Shaping an antibody Fv against a gammaproteobacterial cytoplasmic protein

The surface this antibody covers is largely helical, with charged and polar side chains running along one helix into a short basic loop, and a few hydrophobic residues alongside. It belongs to a cytoplasmic protein from Gammaproteobacteria, and the sequence may represent just one domain. All structures and binding effects here come from modelling, and none is an experimental finding.

Target sequence: MPDYGEKKEQPVADRFLEIPWDALETDILHALVEEFVSREGTDYGSVELSLAEKAEQVISGVKNKRYVILFDQEMQSCHVADKNNWDDSVKRGL

Starting design: VH: EVQLVESGGGLVQPGGSLRLSCAASGYSDDFLNFHWVRQAPGKGLEWVARVGGSDEEPSYNQKFKGRFTLSVDNSKNTAYLQMNSLRAEDTAVYYCAREILDWWGQGTLVTVSS VL: DIQMTQSPSSLSASVGDRVTITCRSSQSLIDKNDIIYLHWYQQKPGKAPKLLIYTADFLASGVPSRFSGSGSGTDFTLTISSLQPEDFATYFCSQSFDEPPTFGQGTKVEIK

In silico complex, binder last:
């Protein structure tokens, strides 16, 4: 989440849209999470580890409500965030 | 509601082969990653291999490279572990687990002994 | 391979006690996306491991709230706030940050 400093208002609900994982086809869900995992420059071990395996771990977290998928309407891209932090941000109007 | 059932364990002589099966039920996902994890008597847990999911390429703990082969039959939601050239140190309970190791089967005992 | 070291190897405690088990990894288990790849398992004698906590601090479904996890980086803690008779078991931490996934050696908890 971008830093907001002392600004009076930057409601996260105006920029980010929560995408329910079960509203996505399985292939689409995997592609979105794979892109997210690869975007941050992850350098996982050299032996037989794949973006698909890392994406699957994140997807399992999303299905278990550990994470949430957000669409950034400004950047037009998907992000995976901590579900509790997101819910707290929405509740507080941040 | 999810069940993982291992089978195929038993007594085998050194140098022998054994094929383990892991059947999944109560699962609605189109693709399932299967893991094999083993536990020697009185010892800790050791990851063996992973197979399944959309990429279908198995990956192995290098400790077992060349002796163990994984495959999956997605139409039956079943994974197989083919173990060859078995040694006494391969004696363990072999567990099947899904995804991020969040659900485990009951295990199947493999005993390698003369 | 990432090494996982638990402390203590075993402990005895009374019902109602607060129990703390630590787990240390040989490298950080948090990636640049703040994804945490540390998990805790409970294994009762003769049974398969059962996931208690995933991603350091998130309780798995059906796990009693007396269990909690904390930690970051390389140092992680499992806490049982009020030990119950059914908590007699061996507890393992694991990492899924890198392949092969690896496990701590286990901590046996005995109820006195």
């Amino acid at each position: 989440m971008p830093d907001y400093g002392e600004k009076k208002e930057q409601p996260v609900a105006d920029r980010f849209l929560e995408i329910p994982w079960d509203a996505l086809e399985t292939d689409i869900l995997h592609a979105l999470v794979e892109e997210f995992v690869s975007r941050e420059g992850t350098d996982y071990g050299s032996v037989e580890l794949s973006l698909a395996e890392k994406a699957e771990q994140v997807i399992s977290g999303v299905k278990n409500k550990r994470y949430v998928i957000l669409f950034d309407q400004e950047m037009q891209s998907c992000h995976v965030a901590d579900k509790n932090n997101w819910d707290d941000s929405v509740k507080r109007g941040l | 509601e999810v069940q993982l059932v291992e089978s195929g364990g038993g007594l085998v002589q050194p140098g022998g082969s054994l094929r383990l099966s892991c059947a999944a039920s109560g699962y609605s996902d189109d693709f399932l990653n299967f893991h094999w994890v083993r536990q020697a008597p009185g010892k800790g847990l050791e990851w063996v291999a992973r197979v399944g999911g959309s990429d279908e390429e198995p990956s192995y703990n290098q400790k077992f490279k060349g002796r163990f082969t994984l495959s999956v039959d997605n139409s039956k939601n079943t994974a197989y572990l083919q173990m060859n050239s078995l040694r006494a140190e391969d004696t363990a309970v072999y567990y099947c687990a899904r995804e991020i190791l969040d659900w485990w089967g009951q295990g199947t005992l493999v005993t390698v002994s003369s | 391979d990432i090494q996982m070291t638990q402390s203590p190897s075993s402990l005895s405690a009374s019902v109602g006690d607060r129990v703390t088990i630590t787990c240390r990894s040989s490298q950080s288990l948090i990636d640049k996306n703040d994804i945490i790849y540390l998990h805790w398992y409970q294994q009762k004698p003769g049974k398969a491991p059962k996931l208690l906590i995933y991603t350091a601090d998130f309780l798995a479904s059906g796990v009693p709230s007396r269990f909690s996890g904390s930690g970051s980086g390389t140092d992680f803690t499992l806490t049982i706030s009020s030990l119950q008779p059914e908590d007699f078991a061996t507890y393992f931490c694991s990492q899924s940050f890198d392949e092969p996934p690896t496990f701590g050696q286990g901590t046996k908890v005995e109820i006195k």

Residues are numbered sequentially along each chain, without a standard antibody scheme. Heavy and light always denote the binder. Each variant is built on, and compared with, the best design so far.

What does light S96N do in CDR-L3? Prediction: it diminishes binding, so the starting design stays. Light Ser96 hydrogen-bonds to target Gln57, with both backbone and side chain involved. The variant cannot be placed reliably, so its contacts are unknown, but the longer asparagine may not fit that close geometry.

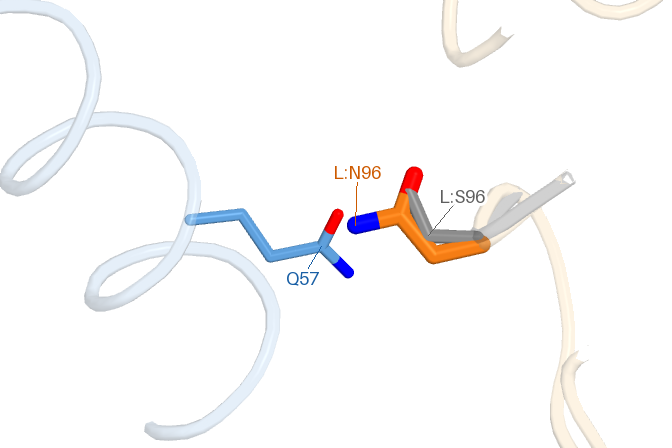
Light S96N, overlaid on the earlier pose near target Gln57, with the old side chain gray, the new one orange and target residues blue. The close-ups each come from a single predicted structure, whose polar contacts are dashed; the discussion ignores those that don't recur across predictions.

How does light Y54E+F58Q fare, in the framework and neighbouring CDR-L2? Prediction: binding is greatly diminished, and the pair is dropped. Light Tyr54 lies against target Arg66, and light Phe58 against target Lys65 and Arg66. The variant's position is uncertain. Polar replacements might seem suited to a basic loop, but aromatic rings offer flat support for long lysine and arginine side chains. Losing either ring could be responsible.

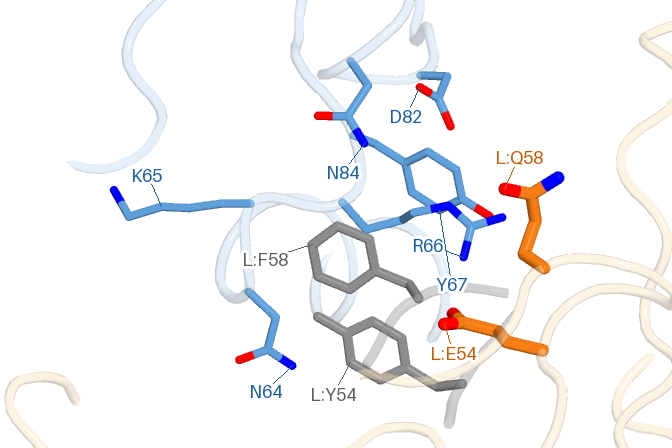
Light Y54E+F58Q with target Asn64, Lys65, Arg66 and Tyr67.

What follows from heavy R50K + light N33W, in CDR-H2 and CDR-L1? Prediction: a large drop in binding, so neither is kept. Heavy Arg50 forms a salt bridge with target Glu53, while light Asn33 rests against target Phe36 and Glu40. No dependable pose emerges. Lysine keeps the charge but has less reach, and tryptophan may crowd its site; the two effects cannot be separated.

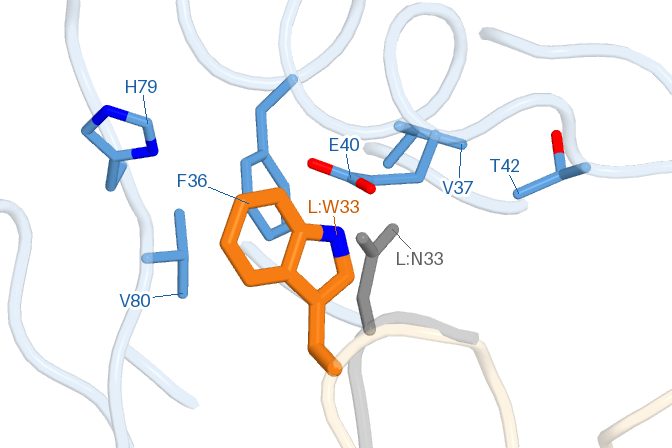
Light N33W, overlaid on the earlier pose, with target Phe36, Val37 and Glu40.

What about light F58L on its own? Prediction: this single mutation greatly diminishes binding and is discarded. The phenylalanine's contacts with target Lys65 and Arg66 give way to an unsettled pose. Since leucine is also hydrophobic, the ring's size, flatness or attraction to positive charge probably matters here.

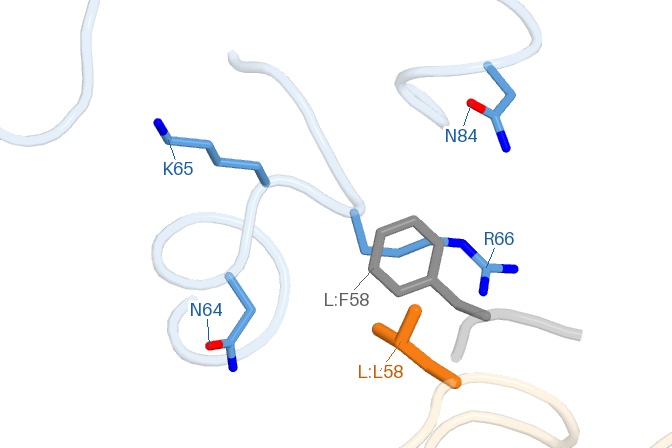
Light F58L with target Asn64, Lys65 and Arg66.

What happens with heavy D102F in CDR-H3? Prediction: it boosts binding and becomes the best design so far. The aspartate only grazes target Asn64, whereas the phenylalanine settles against both Ser60 and Asn64, plausibly covering the helix better. Heavy Ile100 loses its contact with target Ser60. Farther off, heavy Asp29 gains a hydrogen bond to target His30 and heavy Phe31 meets target Asp27, which may also contribute.

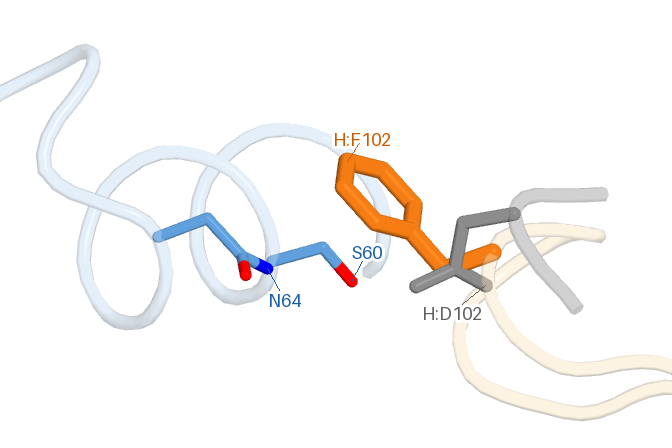
Heavy D102F with target Ser60 and Asn64.

How does light F58T+E99R, in CDR-L2 and CDR-L3, compare? Prediction: binding is sharply diminished, and both mutations are set aside. Light Glu99 sits near the like-charged target Glu53, so arginine looks reasonable there, but the ring beside target Lys65 and Arg66 goes too. The variant has no trustworthy placement. Given F58L, the lost ring could suffice to explain this, leaving the charge reversal unjudged.

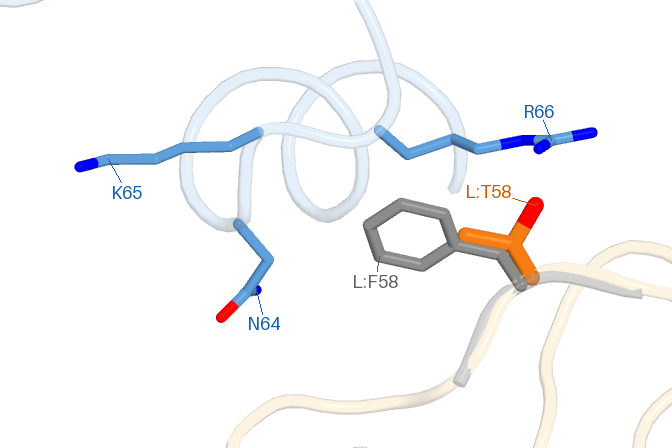
Light F58T, overlaid on the earlier pose, with target Asn64, Lys65 and Arg66.

What does a hydroxyl do in heavy F102Y? Prediction: binding is essentially unchanged, and phenylalanine stays. The tyrosine still lies against target Asn64 but leaves Ser60, which light Tyr54 now contacts. Either ring appears to serve, and the hydroxyl finds no hydrogen-bond partner on the target.

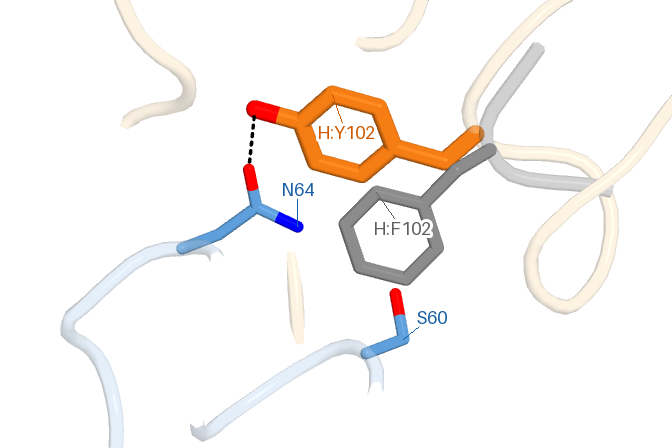
Heavy F102Y with target Ser60 and Asn64.

What comes of heavy S59Y + light D98N, in CDR-H2 and CDR-L3? Prediction: binding holds about level, so the pair is not adopted. Neither original residue contacts the target consistently. Heavy Tyr59 reaches target Leu49, as does light Glu99, while light Asn98 remains unengaged. Extra contact with this loop brings no evident benefit.

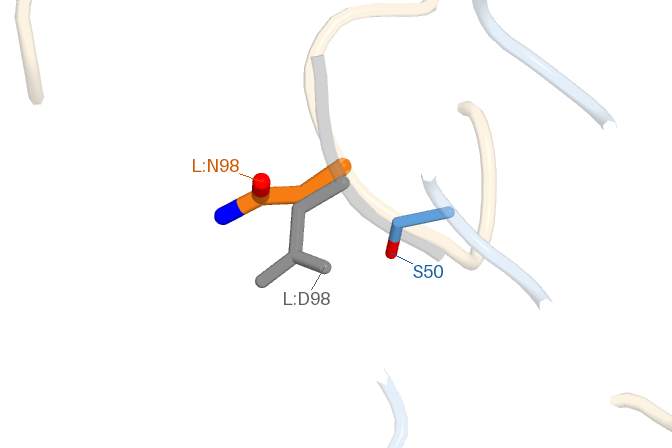
Light D98N with target Ser50.

Where does light Y37Q+F58V, in CDR-L1 and CDR-L2, lead? Prediction: to greatly diminished binding, and it is rejected. The mutations remove the ring against target Gln57 and the ring against target Lys65 and Arg66, and the model cannot settle on a pose. The result matches the earlier replacements of light Phe58, so it says little about Y37Q itself.

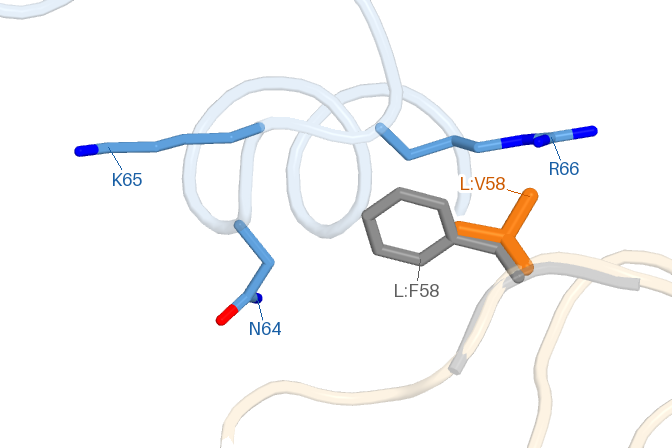
Light F58V, overlaid on the earlier pose, with target Asn64, Lys65 and Arg66.

What does removing a side chain with light D98G do? Prediction: it leaves binding much as it is, and aspartate stays. The aspartate has no lasting target contact, and glycine merely brushes target Val47 and Leu49. This position seems peripheral, which also fits the variant carrying asparagine there.

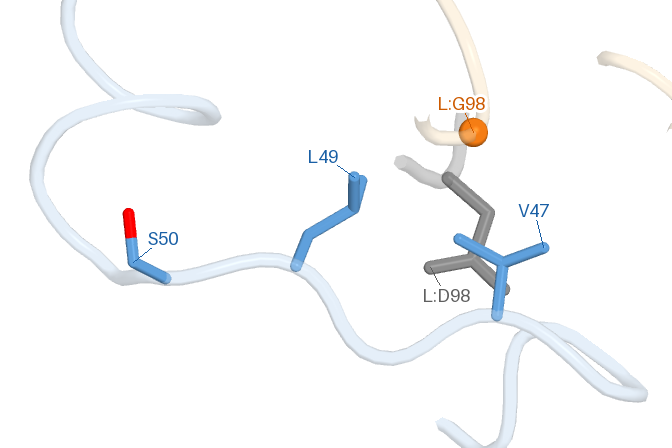
Light D98G with target Val47, Leu49 and Ser50.

How does heavy R50Y behave? Prediction: binding is diminished, so arginine is retained. In the best design so far, heavy Arg50 lies against target Glu53. Tyrosine touches both Glu53 and Glu56, but brings no positive charge to these acids. Heavy Asp29 and Phe31 also lose their contacts with target His30 and Asp27, respectively. The lost charge, that distant loosening or both may outweigh the added contact.

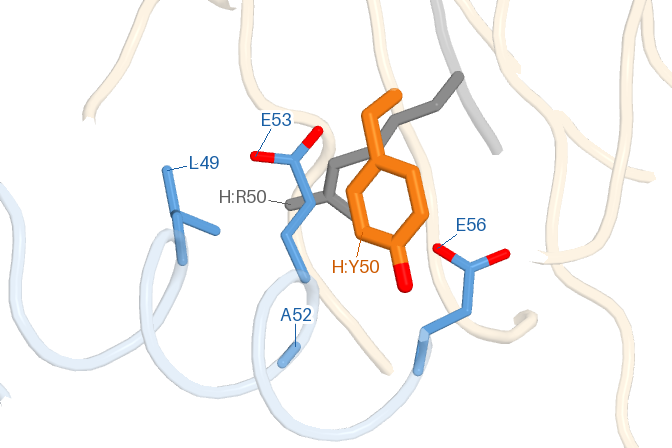
Heavy R50Y with target Leu49, Ala52, Glu53 and Glu56.

What is the effect of heavy I100V + light Y54L, in CDR-H3 and the framework? Prediction: no appreciable change in binding, and neither is carried forward. Valine keeps the isoleucine's contacts with target Glu56 and Gln57. Light Tyr54 hydrogen-bonds to the backbone of target Gln57 and Gly61 and lies against Gly61 and Arg66, whereas leucine only skims that area. Heavy Phe102 also leaves target Ser60.

These losses may be offset by a new salt bridge from heavy Glu99 to target Lys63 and a hydrogen bond from light Lys32 to the backbone of target Thr42. In this pairing at least, the tyrosine is replaceable.

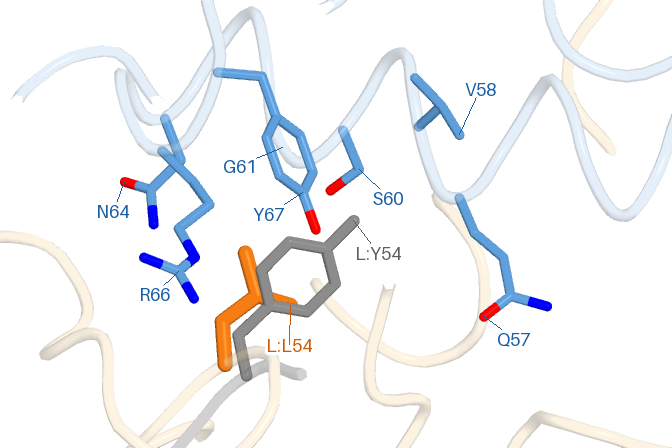
Light Y54L with target Gln57, Gly61, Asn64 and Arg66.

What does light N33R bring to CDR-L1? Prediction: binding stays roughly the same, so asparagine remains. Both side chains touch target Phe36. Arginine adds a hydrogen bond to that residue's backbone and contact with target Glu40, but it also approaches the positive target Arg39. Repulsion may cancel the gains.

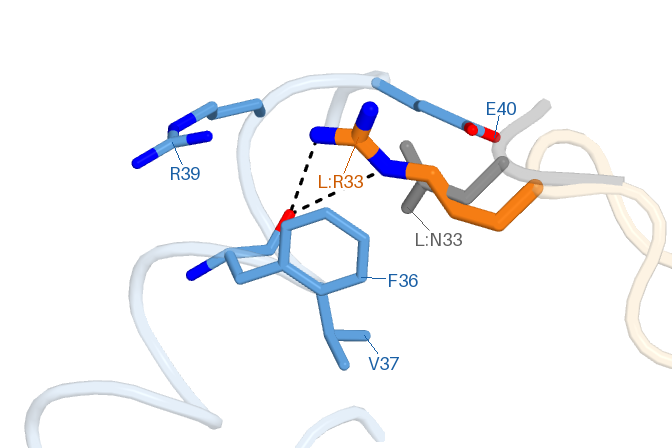
Light N33R with target Phe36, Arg39 and Glu40.

How does heavy F31Y+N33S turn out, in and beside CDR-H1? Prediction: the pair boosts binding and becomes the best design so far. Heavy Tyr31 covers target Thr26, Asp27 and His30, just as phenylalanine does. Heavy Ser33 keeps the asparagine's hydrogen bonds to target Glu56 with less bulk against it, and heavy Glu99 gains a hydrogen bond to target Ser60. A more polar ring may suit this polar patch, or serine may allow closer seating, but neither mutation can be credited alone.

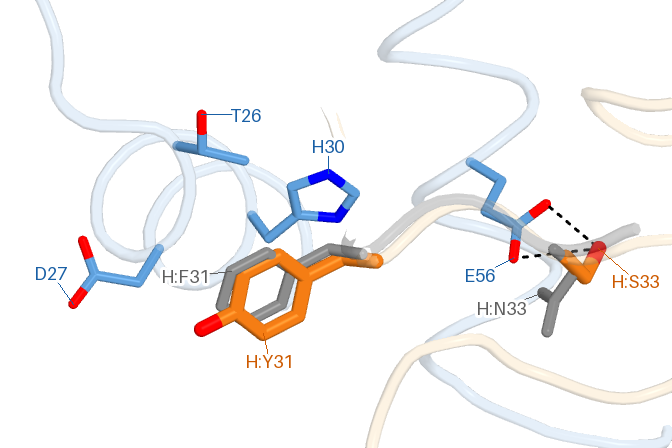
Heavy F31Y+N33S with target Thr26, Asp27, His30 and Glu56.

What happens with light Y37L? Prediction: binding is about even, and tyrosine is kept. Leucine preserves the contact with target Gln57. Heavy Ile100 gains contact with target Glu56, while heavy Glu99 loses its hydrogen bond to target Ser60. Nonpolar bulk appears sufficient at this position, even without a ring.

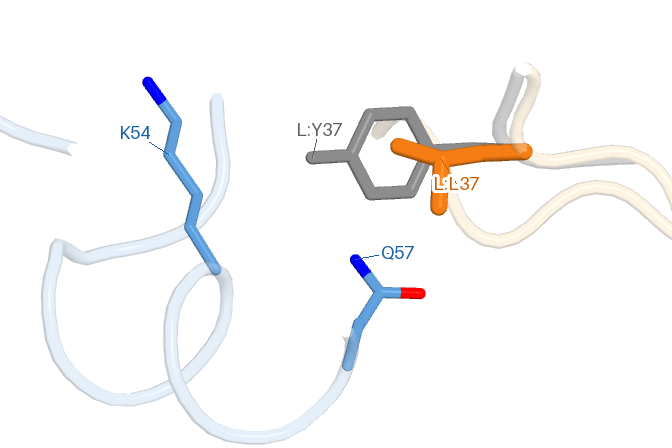
Light Y37L with target Lys54 and Gln57.

What results from heavy I100T + light I35F, in CDR-H3 and CDR-L1? Prediction: binding is boosted, and both are carried forward. Heavy Ile100 has no steady partner at this stage, whereas threonine lies against target Gln57 and hydrogen-bonds to Ser60, as heavy Glu99 loses its own bond to that serine. Light Ile35 only grazes target Phe36, Val58 and Tyr67; phenylalanine nestles against them and reaches Val80. A better-filled hydrophobic patch and a well-placed hydroxyl are both plausible causes, and their shares are unknown.

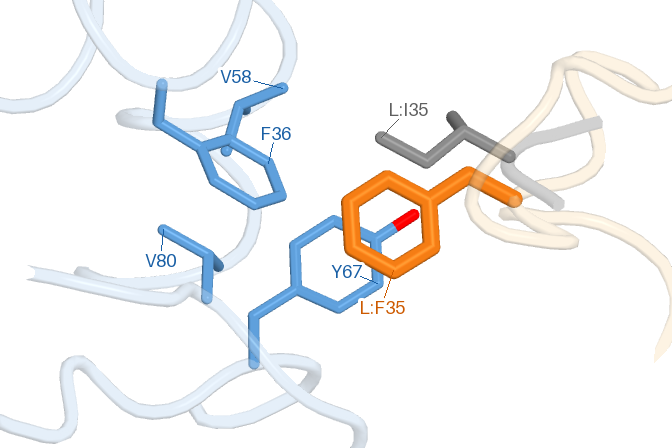
Light I35F with target Phe36, Val58, Tyr67 and Val80.

This variant is the best overall, carrying heavy F31Y+N33S+I100T+D102F and light I35F. Together these mutations are predicted to boost binding greatly over the start, although the modelled interface is only moderately certain.

Final design: VH: EVQLVESGGGLVQPGGSLRLSCAASGYSDDYLSFHWVRQAPGKGLEWVARVGGSDEEPSYNQKFKGRFTLSVDNSKNTAYLQMNSLRAEDTAVYYCARETLFWWGQGTLVTVSS VL: DIQMTQSPSSLSASVGDRVTITCRSSQSLIDKNDFIYLHWYQQKPGKAPKLLIYTADFLASGVPSRFSGSGSGTDFTLTISSLQPEDFATYFCSQSFDEPPTFGQGTKVEIK

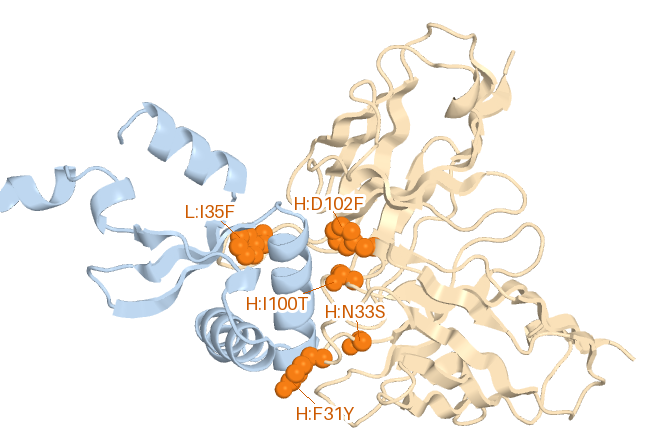
The final complex, with the target pale blue, the binder pale orange and side chains that differ from the start as orange spheres.

For this target, the predictions favor well-placed aromatic rings. Keep light Phe58 against target Lys65 and Arg66, and put a ring at heavy 102 over target Asn64. Phenylalanine at light 35, in the hydrophobic patch around target Phe36 and Tyr67, and tyrosine at heavy 31, beside target His30, are also favored, each as part of a pair.

Along the central helix, the models favor small hydroxyl side chains: light Ser96 at target Gln57 and, again on paired evidence, heavy Ser33 at target Glu56 and heavy Thr100 at target Ser60. Heavy Arg50 suits target Glu53. The final model also holds salt bridges from heavy Asp29 to target Lys63, light Asp57 to target Arg66 and light Lys32 to target Asp43, none tested by mutation.

The predictions argue against replacing the ring at light 58, enlarging light Ser96 to asparagine, or trading heavy Arg50 for tyrosine. They allow latitude at light 98 and leucine at light 37, and show no gain from reaching for target Leu49 or bringing a positive charge near target Arg39.